# Shaping a nanobody against a glyoxalase-like protein

The target is a glyoxalase-like domain-containing protein from Pseudomonadota. The site in question is a patch of helices and neighbouring loops, where small alanines and a leucine lie among charged side chains.

Target sequence: MSPLPLPSAVVFAKDVARLAAFYEAVAGLVARERAADHVVLETPGFQLVVHGLPKRVAAAIEIGVPPRVREDVPIKLALPVASIAEARRQAAALGGRIAPPARAWEARGFRACDGHDPEGNVFQVRETAGG

The binder is a 121-residue nanobody, which starts as: QVQLQESGGGLVQPGGSLRLSCAASGFTSSSYGMSWVRQAPGEGREWVSLISVTRGRTYYADSVKGRFTIARDNVKNTLYLLMDSLKSDDTAVYYCAKYAEDSTGDYTLYWGQGTQVTVSS

Computed backbone of the complex, before any changes:
Amino acid sequence: MSPLPLPSAVVFAKDVARLAAFYEAVAGLVARERAADHVVLETPGFQLVVHGLPKRVAAAIEIGVPPRVREDVPIKLALPVASIAEARRQAAALGGRIAPPARAWEARGFRACDGHDPEGNVFQVRETAGG
Amino acid sequence: QVQLQESGGGLVQPGGSLRLSCAASGFTSSSYGMSWVRQAPGEGREWVSLISVTRGRTYYADSVKGRFTIARDNVKNTLYLLMDSLKSDDTAVYYCAKYAEDSTGDYTLYWGQGTQVTVSS
Repeated sequence: MSPLPLPSAVVFAKDVARLAAFYEAVAGLVARERAADHVVLETPGFQLVVHGLPKRVAAAIEIGVPPRVREDVPIKLALPVASIAEARRQAAALGGRIAPPARAWEARGFRACDGHDPEGNVFQVRETAGG
Repeated sequence: QVQLQESGGGLVQPGGSLRLSCAASGFTSSSYGMSWVRQAPGEGREWVSLISVTRGRTYYADSVKGRFTIARDNVKNTLYLLMDSLKSDDTAVYYCAKYAEDSTGDYTLYWGQGTQVTVSS
């Protein structure tokens, strides 16, 4: 019996390369596959697929600088990071944002902070809390 | 304080080339990512290209891919945009842009005054 597939999420993107670069830098994911219409990123135990929208749909969407944050969606991707401070710096460098330290909170042995990627999709980062 | 100054814009014919420069000062590290953003008349700001902080990976908007090249000279603390095969749709004010940390730990987006690129027949 073959091992089960990794838990996975798919994020749809207007600009696949940009969005993949964001999650690679911010969350330390490793690209396992790069194709014209998607990138497969991995960390131990989890796979994130950044998949392009159909070209016609993508062409009709305008993403500003900074992007409009999509706060009314019911799902938030949560990613482990070695350091929220470094992830915040990387997010800013790549056109996204992680909220300032005053918005961070702790639970269940980790510290967490919310942010959005360069296309305005919300996500959360988590680091191991001290002790 | 962060200061960014773009230069190298001008009037060019379709199919022509330009090199934009962005002199950066007021920070002590080349570890920040930097990008080019443009604004056409009557439009919002649109990202064009970025160069990542780690090992210089480069990314381009689909509209410029294959025609524009972003580069960074860490010794001179200067960001470049090499623009080839220019089209009328490339007419815009071009800004270099950078996030920098403020006193609250938030990141504020900075950009300079911009440099005008006009592509006309």

All structures here are predicted, and every statement about binding comes from a computed assessment of their interfaces, not from measurement. Residues are numbered sequentially along each chain, without an antibody numbering scheme.

In the starting model, all three binding loops (CDRs) reach the target. CDR1 and CDR3 meet the target helix carrying R88, R89 and A92, while CDR2 lies against target A21, E24 and L94. Each candidate is made from, and compared with, the best design so far, called the template.

## CDR3 against the helix

The first candidate carries Y107N, and its predicted binding is far weaker than the template's. In CDR3, Y107 lies against target R88, R89 and A92, but with asparagine there, the nanobody has no reliable placement. A broad ring can cover an alanine and the hydrocarbon stems of arginines, which a short amide probably cannot. Y107 stays.

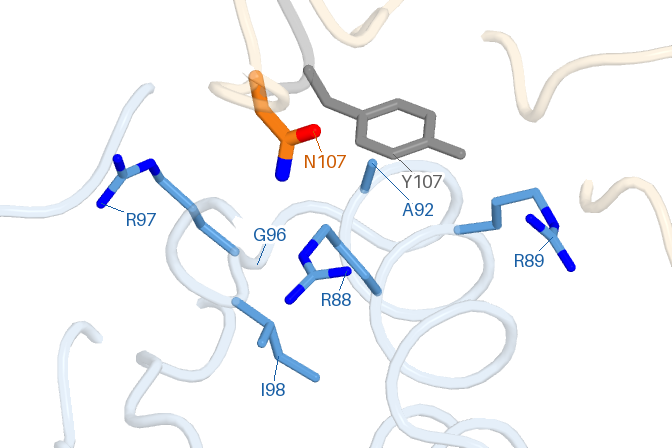
Y107N near target R88, R89 and A92, with the old side chain in gray, the new one in orange and target residues in blue. Dashes in these pictures mark polar contacts in a single prediction; some don't hold up in repeat predictions, and the text doesn't count them.

## Along CDR2

Swapped into the template, V53R leaves predicted binding about the same. V53 has no consistent partner on the target. The arginine comes close to target R89, another positive charge, and binder Y32 loses its contact with that residue. Both changes look unfavorable, so the contacts do not explain the even result. The template keeps its valine.

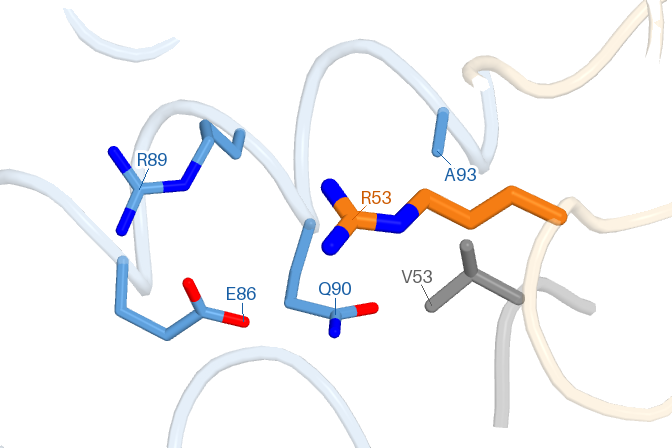
V53R with target E86, R89, Q90 and A93.

By the model's reckoning, the R57K candidate binds about as well as the template. Binder R57 forms a salt bridge with target E24 but also sits near the positive charge of target R34. Lysine holds no steady contact, so losing an attraction and a repulsion together may roughly cancel out. The mutation is not carried forward.

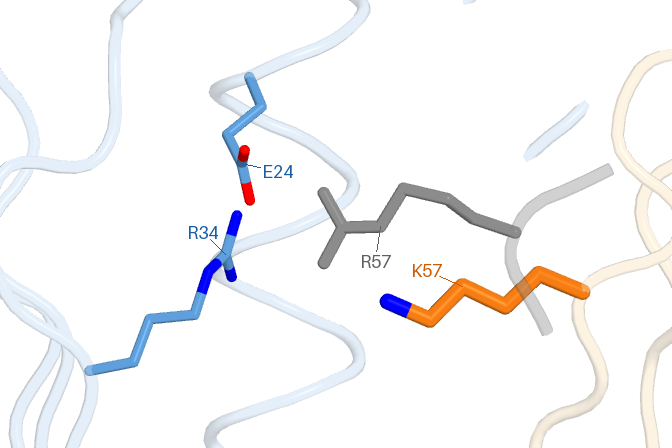
R57K beside target E24 and R34.

Were the binder to take on S52T, the expected result would be improved binding. Serine and threonine both only graze target L94, so the contacts offer no clear explanation. Threonine keeps the hydroxyl and adds a methyl group, which might help steady CDR2. S52T joins the template.

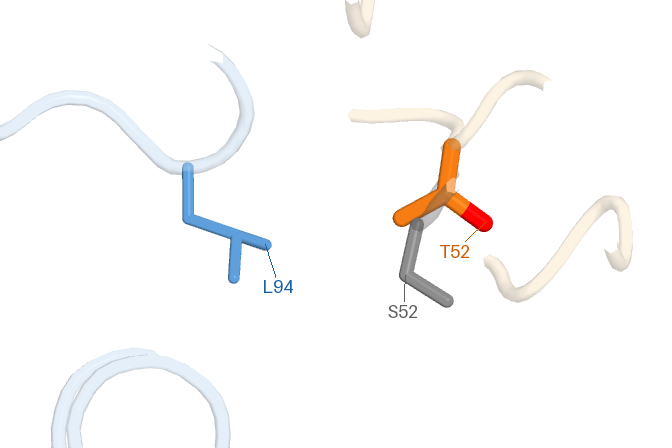
S52T next to target L94.

## The CDR3 tyrosines and CDR2 packing

The computed verdict on Y107Q is sharply reduced binding. The tyrosine's contacts with target R88, R89 and A92 give way to a complex that cannot be modelled with confidence. Glutamine reaches further than asparagine yet also fares badly, suggesting that a longer amide is still no substitute for a ring.

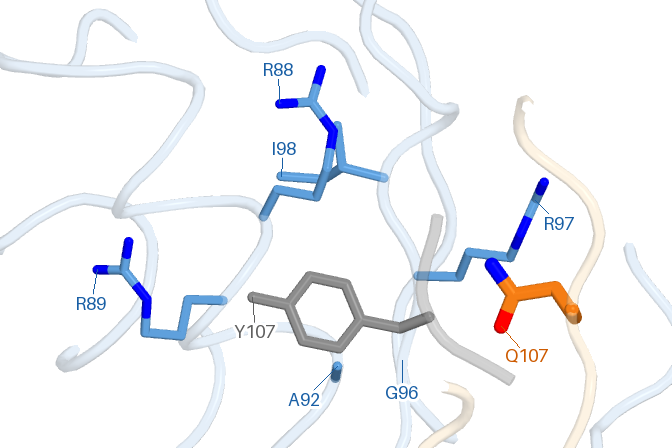
Y107Q laid onto the template's pose, with target R88, R89 and A92.

Next to be assessed is Y99D, whose predicted binding is far weaker than the template's. Y99, also in CDR3, rests on target A92, whereas the aspartate candidate finds no convincing position. An alanine offers nothing to balance a charge, so trading a ring for a carboxylate here is probably costly.

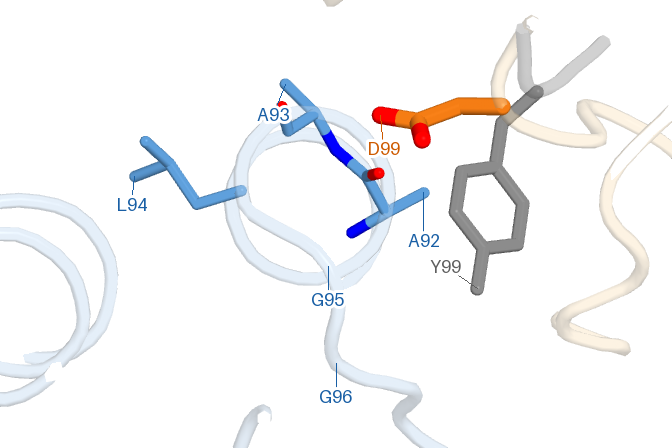
Y99D laid onto the template's pose, with target A92, A93, L94 and G95.

Introduced into the template, L50F severely impairs modelled binding. L50, at the start of CDR2, makes a nonpolar contact with target L94. With phenylalanine, the arrangement of the two proteins becomes uncertain. Both side chains are hydrophobic, which points to size or shape as the problem. The leucine stays.

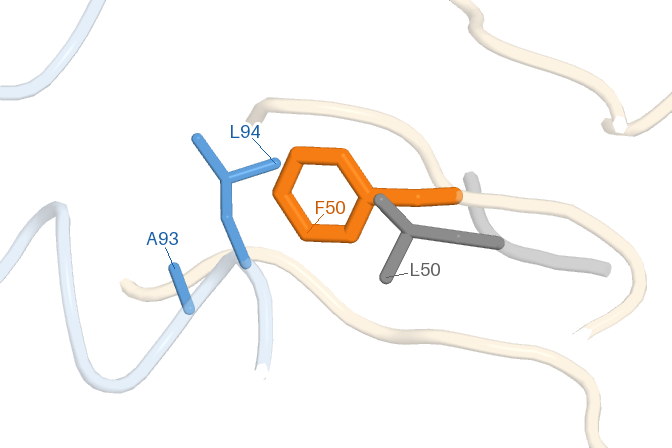
L50F with target A93 and L94.

The model rates the Y99N candidate a weaker binder than the template. Asparagine keeps the contact with target A92 and adds a hydrogen bond to its backbone, while binder Y32 loses touch with target R89. The neutral amide costs less than aspartate, but its new bond apparently cannot repay the loss of the ring and the CDR1 contact.

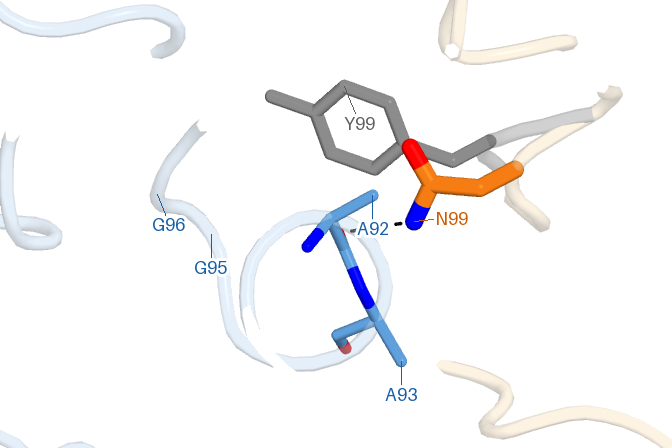
Y99N near target A92, A93, G95 and G96.

Giving the binder Y59D would bring a large predicted loss of binding. In CDR2, Y59 covers target A21, on another helix of the site. The aspartate candidate has no trustworthy pose. A likely reason is that a short, charged group prefers water to an alanine's methyl. The template is unchanged.

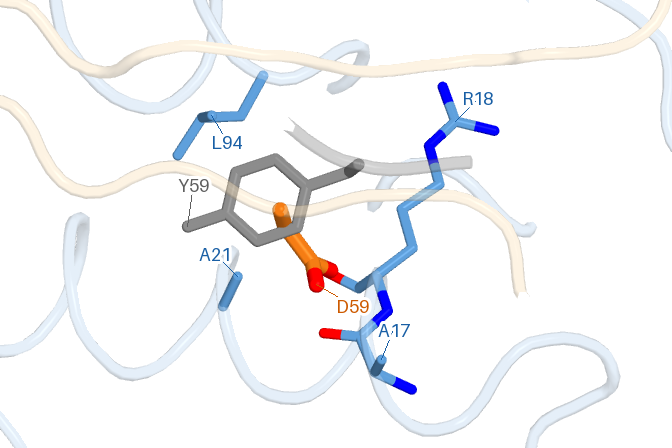
Y59D with target A17, R18, A21 and L94.

For Y107W, the predicted verdict is reduced binding. Tryptophan touches target R88, R89 and A92, just as tyrosine does, and binder Y32 even gains a contact with target A93, so the contacts alone do not account for the drop. It is milder than with either amide, suggesting that this position favors an aromatic ring and fits tyrosine better.

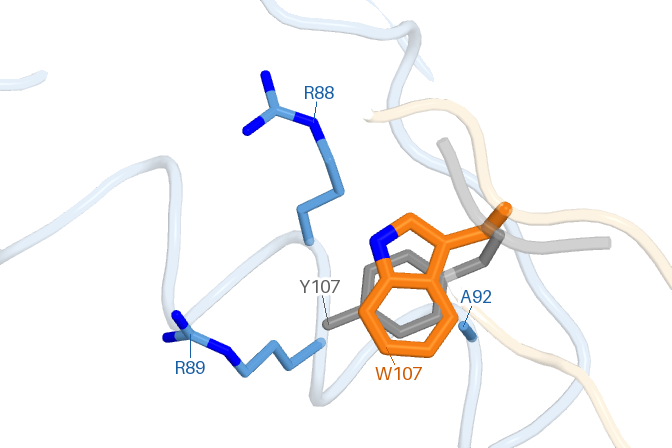
Y107W against target R88, R89 and A92.

With Y99R under assessment, predicted binding is much weaker than the template's. Where tyrosine leans on target A92, arginine leaves the nanobody without a dependable placement. Its long, positively charged side chain seems no better suited to this small nonpolar spot than aspartate's negative one.

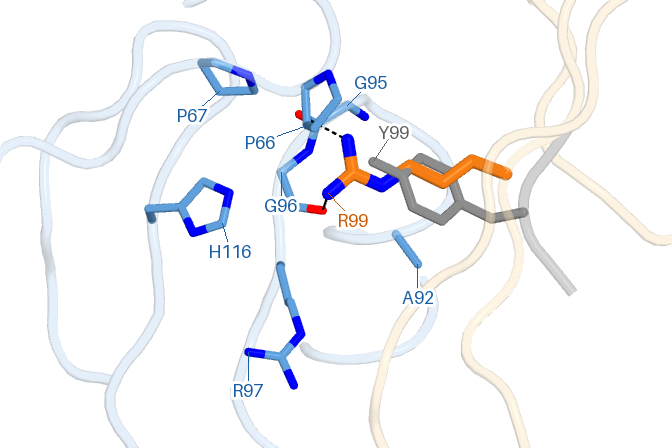
Y99R among target residues including P66, A92, R97 and H116.

Placed in the template, Y99E greatly weakens computed binding. The ring that meets target A92 is gone, and again no credible complex emerges. All three charged replacements do worse than neutral asparagine, which suggests a penalty for charge on top of the cost of losing tyrosine. The template still carries only S52T.

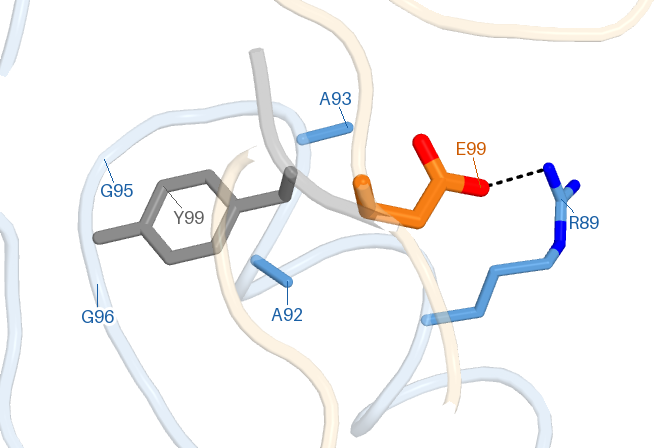
Y99E near target R89, A92 and A93.

## CDR1 against the helix

By the model's estimate, the Y32P candidate is a stronger binder than the template. Y32 in CDR1 touches only target R89, while proline reaches R89, A92 and A93. Elsewhere, binder Y59 gains a contact with target L94. Proline's compact ring plausibly nestles closer to the two alanines, and it may also stiffen the loop. Y32P is carried forward.

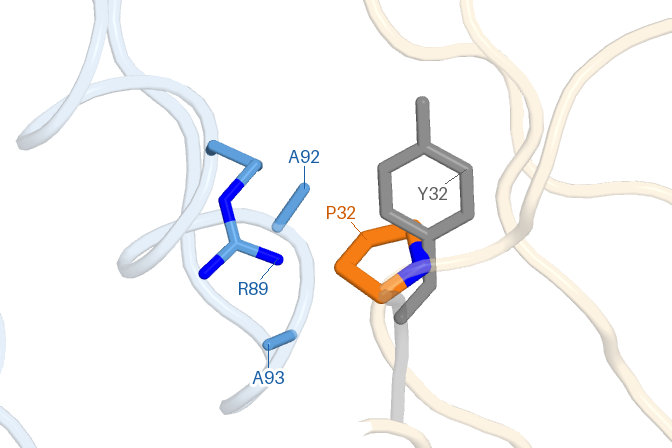
Y32P with target R89, A92 and A93.

## CDR2 facing target A21 and L94

Were this Y32P/S52T template to take on L50F, the prediction would be a loss of binding. This time phenylalanine does settle against target L94, as leucine does. It gains no further partner, however, and its rigid ring may simply fit the space less well. L50 is retained.

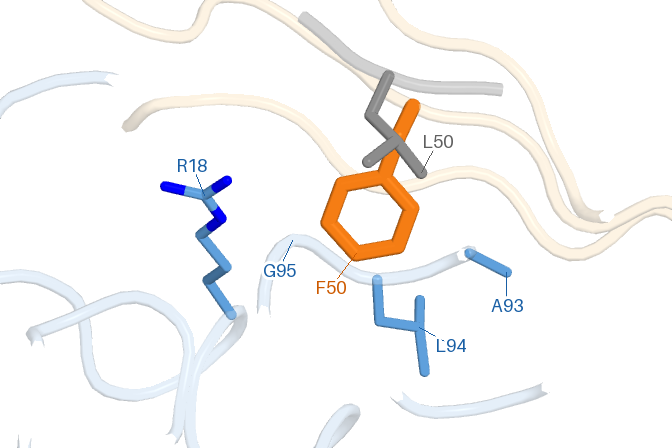
L50F with target R18, A93, L94 and G95.

The modelled verdict on Y59I is improved binding. Tyrosine touches target A21 and L94, whereas isoleucine keeps only A21, and binder R57 now rests on A21 too. A smaller hydrophobic side chain may let CDR2 sit closer to that helix. Aspartate is also smaller, so nonpolar character appears to matter. Y59I enters the template.

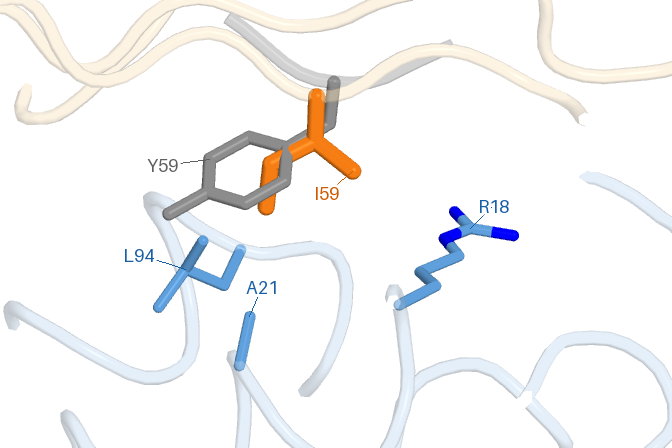
Y59I near target R18, A21 and L94.

L50F is now assessed in the Y32P/S52T/Y59I template, and its predicted binding is far weaker. Phenylalanine preserves leucine's contact with target L94, but binder P32 loses target A92. The extra bulk may nudge the helix away from CDR1. The mutation is unfavorable in three different templates, and leucine stays.

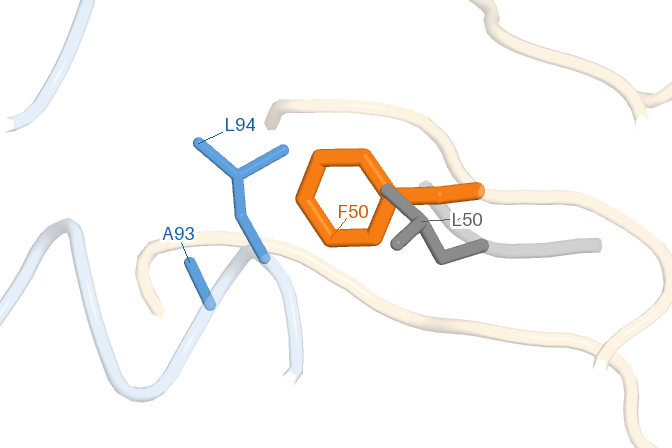
L50F beside target A93 and L94.

Swapped into the template, R57M makes no clear difference to predicted binding. By now binder R57 lies against target A21, without its original salt bridge to target E24. Methionine gives up the A21 contact and only brushes target L94. As with lysine, the result suggests that this side chain contributes little on balance. R57 is kept.

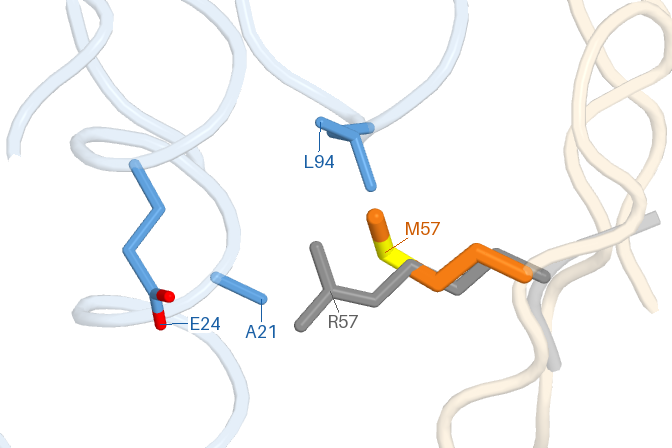
R57M with target A21, E24 and L94.

## The whole interface

The best design overall is Y32P/S52T/Y59I. It is predicted to bind far better than the starting nanobody, although confidence in its modelled interface is only moderate.

Final sequence: QVQLQESGGGLVQPGGSLRLSCAASGFTSSSPGMSWVRQAPGEGREWVSLITVTRGRTIYADSVKGRFTIARDNVKNTLYLLMDSLKSDDTAVYYCAKYAEDSTGDYTLYWGQGTQVTVSS

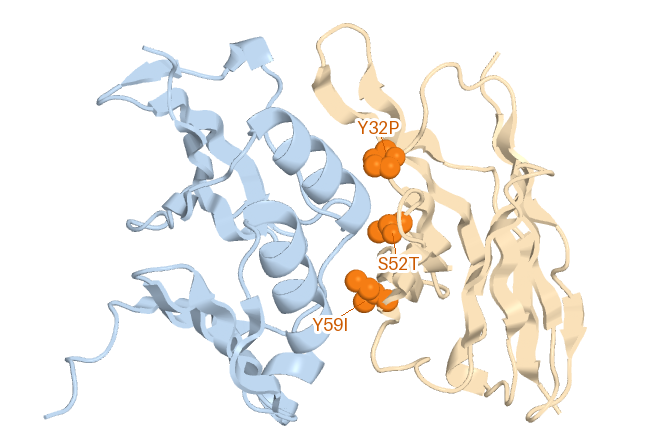
The final complex, with the target in pale blue, the binder in pale orange and the side chains from Y32P/S52T/Y59I as orange spheres.

Several untested positions also touch the target in this model. Binder D106 forms a salt bridge with target R97 and lies against target P100. In the framework, W47 meets target R18, while V37 and W111 meet target V65. Binder E43 and D62 sit near like charges, target E62 and D15 respectively, with unknown effect.

The predictions favor a binder that covers this target's alanines and leucine with uncharged side chains of well-matched size. On the binder, that means tyrosine at 107 across target R88, R89 and A92, tyrosine at 99 against A92, and a compact proline at 32 reaching R89, A92 and A93. In CDR2, they favor leucine at 50 against target L94, isoleucine at 59 against target A21, and threonine at 52, while 53 and 57 tolerate the replacements tried. The choices to avoid, by the same predictions, are charge at 99, aspartate at 59, amides in place of the tyrosines at 99 and 107, and the extra bulk of phenylalanine at 50 or tryptophan at 107.